Engineer: The target is the crossover junction endodeoxyribonuclease RuvC from the Patescibacteria group: MNKVRILGIDPGFDRLGICILDKDGSKETFIHSECITTSKKETFEIRLAEIGEQLTKILKKYKPDELAIETIFFTTNQKTIITVAESRGICIYLSHIHDVKIYEYSPPQIKLAIAGHGRATKEDIAHMTSKILSGQIKKGILDDEMDAIAIALTHSAHRRLRNIQ

The starting design is an 85-residue minibinder: SVEERLAAILRRAAVLVEKAQRAGDAEKFKPEFRELGIELLKLAEESRDSGIAILEQARKAITPEDADDPYIMLPMFNRYVLLSQ

Folding the sequences together gives this model.
Amino acid sequence: MNKVRILGIDPGFDRLGICILDKDGSKETFIHSECITTSKKETFEIRLAEIGEQLTKILKKYKPDELAIETIFFTTNQKTIITVAESRGICIYLSHIHDVKIYEYSPPQIKLAIAGHGRATKEDIAHMTSKILSGQIKKGILDDEMDAIAIALTHSAHRRLRNIQ
Amino acid sequence: SVEERLAAILRRAAVLVEKAQRAGDAEKFKPEFRELGIELLKLAEESRDSGIAILEQARKAITPEDADDPYIMLPMFNRYVLLSQ
């Protein structure tokens, strides 16, 4: 049986998107999404610990099989890259020690998989993500949650490509 | 069979999606996307009892009006091609 539970993560330090998606063959079922937030009033280490604590609860509750996480993509803002990389590292570590297999996707890969071309706008991605899951997504979700769902869907579509070679 | 008909549609869709992506212009292929979209939706309707996930998803996600929109049909077909592999 080809059932797999996918954890999607849109990494961030202030806000980090989470999605749980079940895949059974070609069937995709939305299970959960949330956004982990941290307080700008707290120190770096306290904020990072909060991300880790909240993710640990998600890992224990949903017990995903595979993590789909966005890779670091170079931007002009080096400050945000560093903190994103640090939060990303915690996510990968915690997933690994919970026996979750790690898969990475770049922004162009996500755009191509979801909207059919690599120059898709954020609005295009959100629109197509909602349409792909056809009313399964709960109301009032945040952009970070939608981004995490798009990452999980990208992984769902690409899992079979591992057998091409 | 329904599976064979779906596979035929998706083989044609894979070619069309590649052409549209290379051109960078989904609008250029609007009639072709519309034709395949109509074929897909017709198959999905004819095969309600088949249990084929792609057809069930298409029936729920794609409206008849969407078939006229290549910016919807390109990514949907791209996805169905990937899921079918």

Where do they meet?

Analyst: Mainly on target helices bearing Leu112 to Ala115, Met128 to Leu133, Leu153 and Ala157, and on a strand and loop around Ser26 and Glu28. The binder supplies mostly its fifth helix, helped by the third. All structures and binding outcomes here are computed, not measured. Each candidate is compared with the reference, the best design so far.

Engineer: What does A61R do?

Analyst: Predicted binding is much weaker. In the third helix, Ala61 rests against target Lys131 and hydrogen-bonds to it through the backbone. Arginine keeps that bond but loses the packing, and bonds to the target's Ile132 backbone while binder Gln57 switches from there to Ser26. A long, positive side chain may fit poorly beside the lysine.

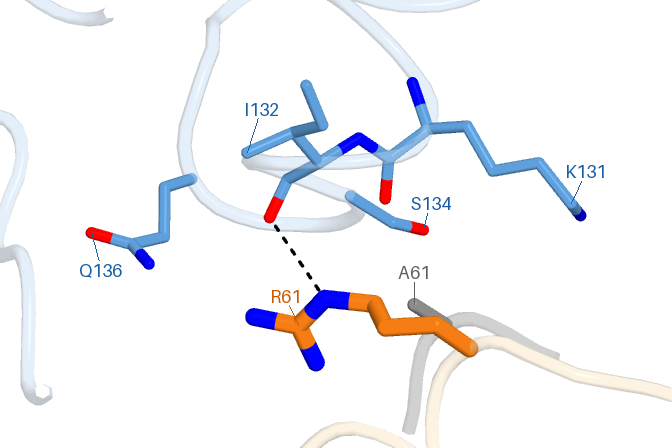
A61R near target Lys131 and Ile132, with the old side chain gray, the new one orange and target residues blue. Dashes in these pictures mark polar contacts in a single prediction; some don't hold up in repeat predictions, and the text doesn't count them.

Engineer: And R79M?

Analyst: Computed binding goes down sharply, with no reliable placement of the binder. Arg79, in the fifth helix, forms a salt bridge with target Glu28, lies against Ile132 and Leu153, and hydrogen-bonds to the Leu153 backbone. Methionine offers the nonpolar length but probably cannot replace those polar links.

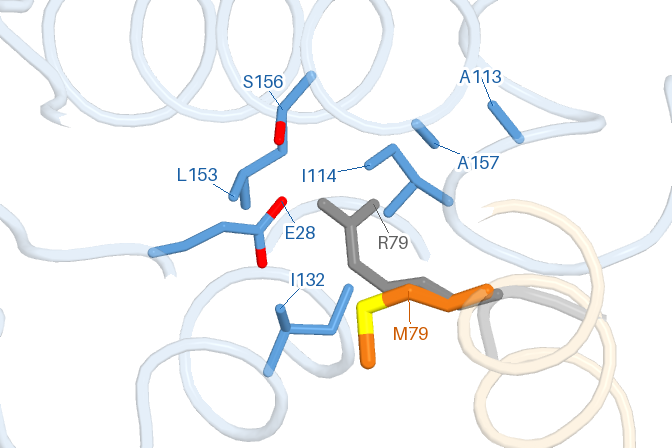
R79M laid onto the reference pose, near target Glu28, Ile132 and Leu153.

Engineer: What about M76Y+Q85V?

Analyst: The modelled interaction gets far weaker, and the pose becomes uncertain. Met76 normally lies on target Met128, while the terminal Gln85 bonds through its backbone to target Arg160. Either substitution could be responsible.

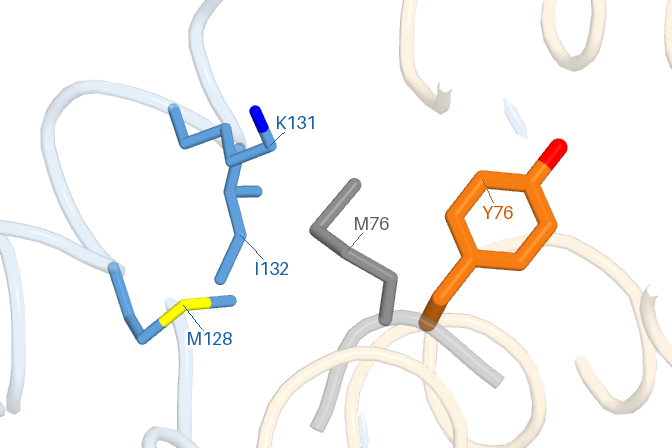
M76Y near target Met128, Lys131 and Ile132.

Engineer: How does P75D fare?

Analyst: Predicted affinity falls steeply, leaving no dependable pose. Pro75 nestles against target Ala115 and Met128, nonpolar surroundings where a carboxylate would likely give up water without gaining a partner.

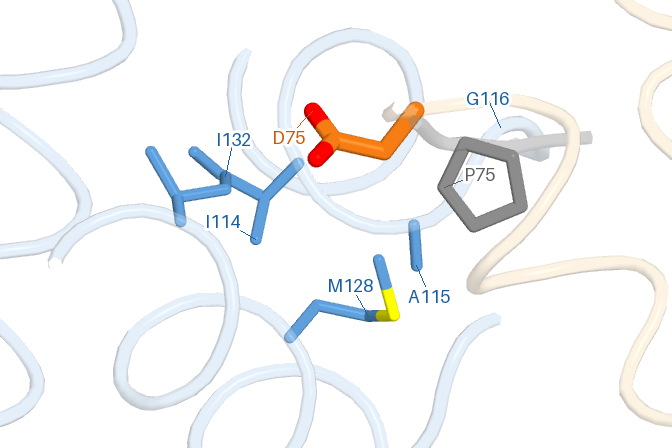
P75D near target Ala115 and Met128.

Engineer: And A53I?

Analyst: It is predicted to bind more weakly. Like alanine, isoleucine touches target Ser26 and Lys27, but binder Ile54 leaves Ser26 and Gln57 trades its bond to target Ile132 for one to Ser26. Although Gln85 gains contact with target Leu161, the extra bulk may displace the third helix.

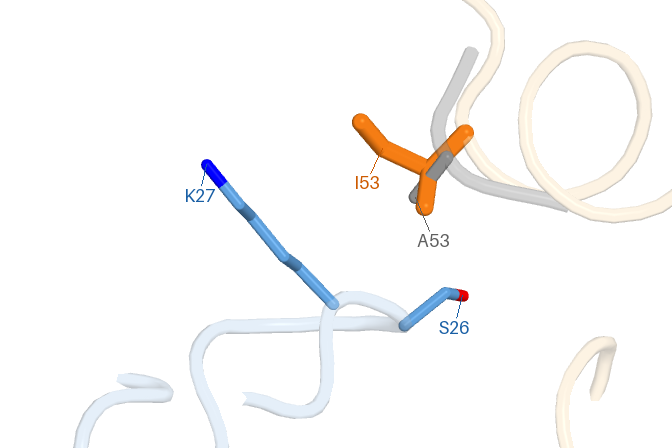
A53I beside target Ser26 and Lys27.

Engineer: What happens with Y71K?

Analyst: Predicted binding is stronger, and this candidate becomes the reference. Both tyrosine and lysine only graze target Met128 from the fifth helix, so the contacts do not explain the gain.

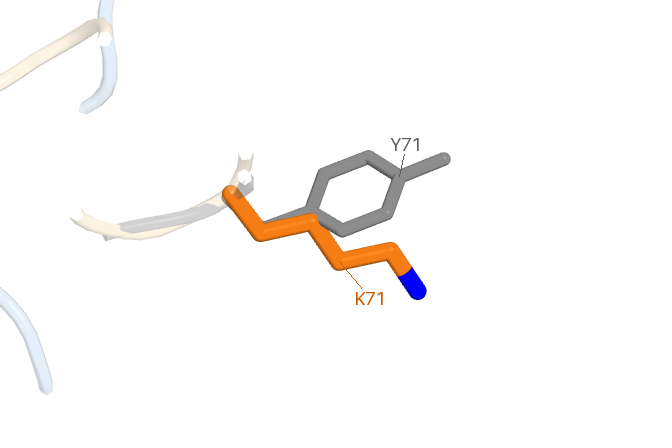
Y71K, with no target residue close enough to draw.

Engineer: With Lys71 in place, what does I54A+L83Q do?

Analyst: Computed binding goes down a long way. Alanine hardly reaches target Ser26, which Ile54 covers. Gln83 hydrogen-bonds to target Glu28 and touches Ala157, but gives up Leu83's packing on Glu28 and its backbone bond to Ser26. Both substitutions loosen the hold on that loop, and their effects cannot be separated.

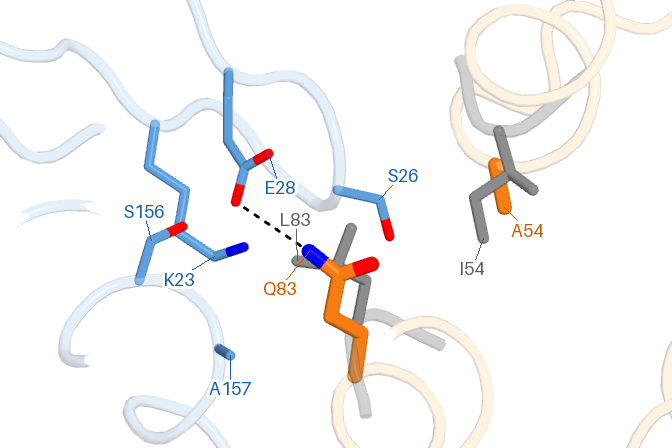
I54A+L83Q near target Ser26, Glu28 and Ala157.

Engineer: And A53L+L83K?

Analyst: This candidate is predicted to bind far more weakly and has no trustworthy pose. Both positions border target Ser26. Leucine may crowd the loop, as isoleucine seems to, or lysine may be a poor replacement for Leu83's nonpolar packing.

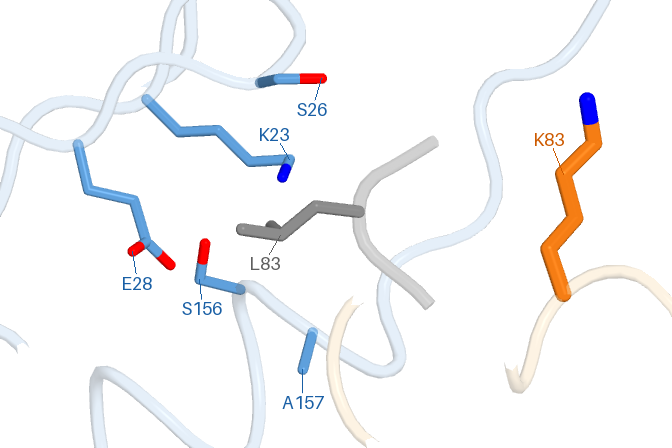
L83K laid onto the reference pose, near target Lys23, Ser26 and Glu28.

Engineer: What about Q57N+M76Y?

Analyst: The modelled interaction gets weaker. Gln57 only brushes target Glu28 and Ile132 in this reference, whereas asparagine bonds to the backbone of Lys131 and Ile132. However, Tyr76 loses most of methionine's contact with target Met128, and Ile54 leaves Ser26. Binder Ile72 and Leu83 pick up those partners, apparently without compensating. Both candidates with Tyr76 do poorly, though neither isolates it.

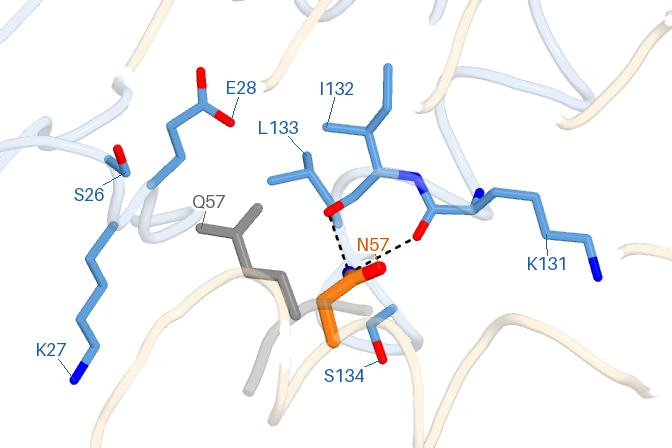
Q57N near target Glu28, Lys131 and Ile132.

Engineer: How does A61V+I72F compare?

Analyst: Predicted affinity is essentially unchanged, so the reference stays. Valine preserves alanine's backbone bond and packing with target Lys131. Phe72 keeps isoleucine's contact with that lysine and also reaches Met128. These nonpolar replacements seem to fit without adding much.

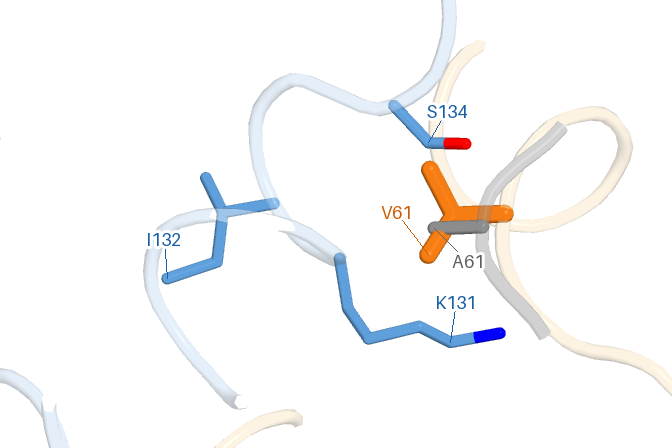
A61V near target Lys131 and Ile132.

Engineer: And P75G+Y80F?

Analyst: Computed binding holds about level, and neither substitution is kept. Glycine trades proline's packing on target Ala115 and Met128 for glancing contacts, while residue 80 has no lasting target contact either way. Meanwhile, binder Lys71 forms a salt bridge with target Asp124, and Asn78 settles against target Gly116, perhaps offsetting the loss.

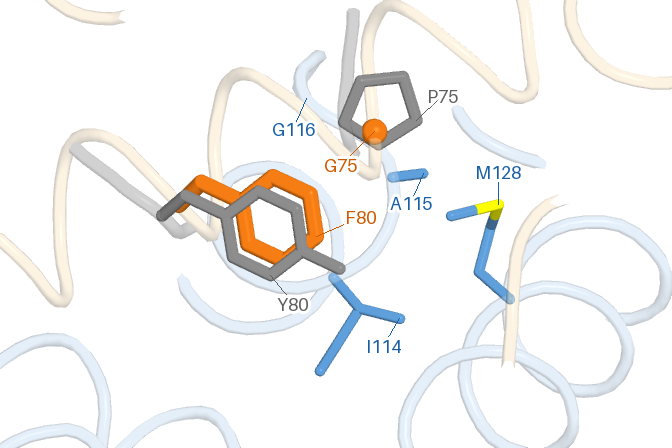
P75G+Y80F, with target Ile114, Ala115, Gly116 and Met128.

Engineer: What does Q21N+L83M do?

Analyst: Predicted binding is much weaker. In the first helix, Asn21 retains glutamine's bond to the target's Gly116 backbone, and Asn78 gains contact there. Met83 touches target Ser26 and Ala157 but loses leucine's backbone bond to Ser26 and packing on Glu28, and Ile54 slips off Ser26. That points toward position 83, though Q21N may contribute.

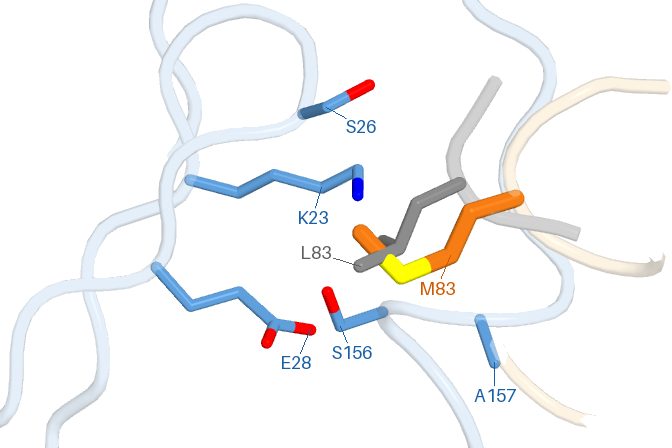
L83M near target Ser26, Glu28 and Ala157.

Engineer: What about A53K?

Analyst: Predicted affinity falls. Lysine still touches target Ser26 and Lys27, but brings like charges together at Lys27, and binder Leu83 loses its hold on Ser26 and Glu28. Since uncharged isoleucine also does worse than alanine, size probably matters alongside repulsion.

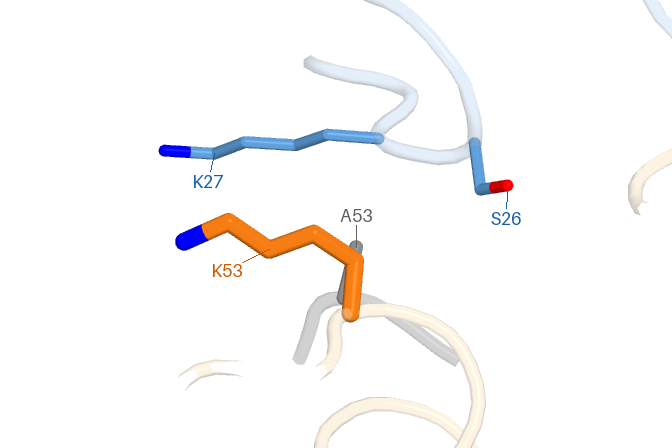
A53K beside target Ser26 and Lys27.

Engineer: And K71E?

Analyst: The modelled interaction gets weaker. Glutamate, like lysine, only skims target Met128, yet binder Leu74 loses target Gly116 and Leu83 loses Ser26 and Glu28. Target Asp124 may favor a positive charge here over a neutral or negative one, although the reference shows no salt bridge to it.

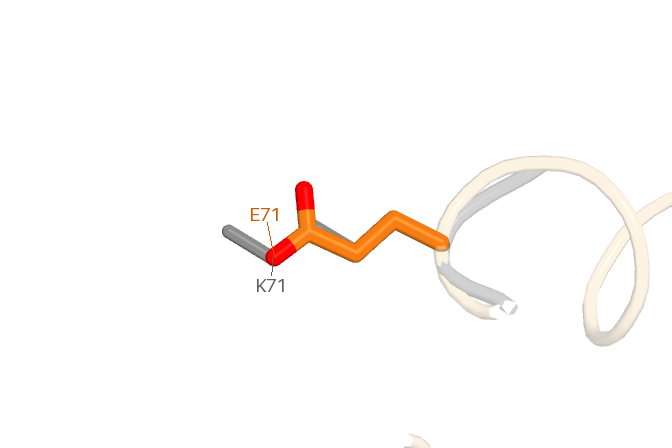
K71E, with no target residue near enough to show.

Engineer: How does D66P fare?

Analyst: Computed binding goes down heavily, and no convincing pose emerges. Asp66, in the fourth helix, forms a salt bridge with target Lys131. Proline removes that charge and constrains the backbone, and either effect could matter.

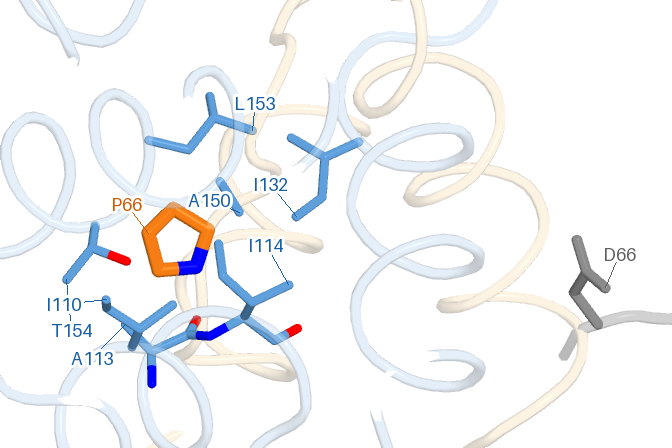
D66P laid onto the reference pose, with target residues including Ile114, Ile132 and Leu153.

Engineer: And I72Y?

Analyst: It is predicted to bind more weakly. Tyrosine leaves target Lys131, where isoleucine sits, for His127 and Met128. Phenylalanine keeps Lys131 and is tolerated alongside A61V, so the hydroxyl may be the difficulty rather than the ring.

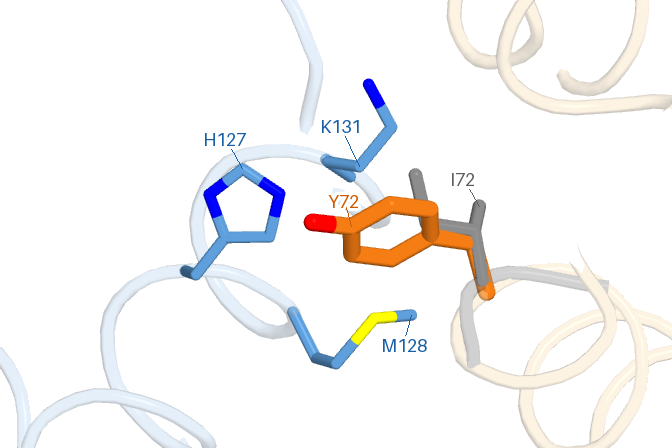
I72Y near target His127, Met128 and Lys131.

Engineer: What happens with P75G+R79Y?

Analyst: Predicted affinity rises, making this the new reference. Tyr79 replaces arginine's salt bridge to target Glu28 with a hydrogen bond and keeps the bond to the Leu153 backbone. Its packing extends beyond Ile132 and Leu153 to Glu28, Ile114 and Ala157. Gly75 again makes only light contact, and again Lys71 pairs with target Asp124 and Asn78 meets Gly116. Asn78 also bonds to the target's Ala113 backbone, while Leu83 loses its bond to Ser26. The level result for P75G+Y80F hints that tyrosine helps, but neither substitution is isolated.

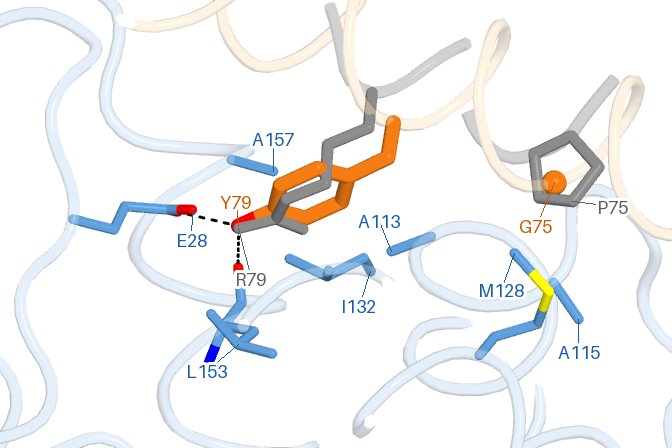
P75G+R79Y near target Glu28, Ala115, Met128, Ile132 and Leu153.

Engineer: Which design is best overall?

Analyst: The one carrying Y71K+P75G+R79Y, which is predicted to bind far more tightly than the start and has a confidently modelled interface: SVEERLAAILRRAAVLVEKAQRAGDAEKFKPEFRELGIELLKLAEESRDSGIAILEQARKAITPEDADDPKIMLGMFNYYVLLSQ

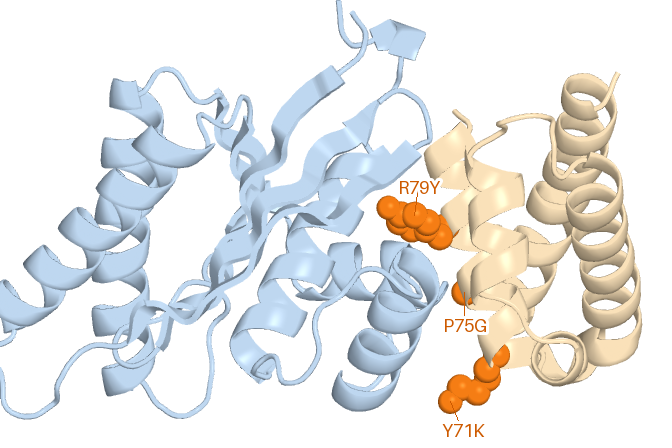
The final complex, with the target pale blue, the binder pale orange and side chains that differ from the start as orange spheres.

Engineer: So what does this target want from a binder?

Analyst: The predictions favor a binder residue at 79 that both packs and hydrogen-bonds, such as tyrosine, covering the target's nonpolar patch around Ile114, Ile132 and Leu153 while reaching Glu28. Around it, they favor Met76 on target Met128, nonpolar side chains at 72, and Ile54 and Leu83 by target Ser26, though the evidence for 54, 76 and 83 comes from paired substitutions. Binder Gln21, Gln57 and Asn78 supply hydrogen bonds to the target backbone, while Asp66 and Lys71 complement the charges of target Lys131 and Asp124. Positions 53, 61 and 75 do best small and uncharged.

The predictions disfavor bulk at 53, arginine at 61, proline at 66, acids at 71 or 75, tyrosine at 72, and a side chain at 79 that lacks a polar tip.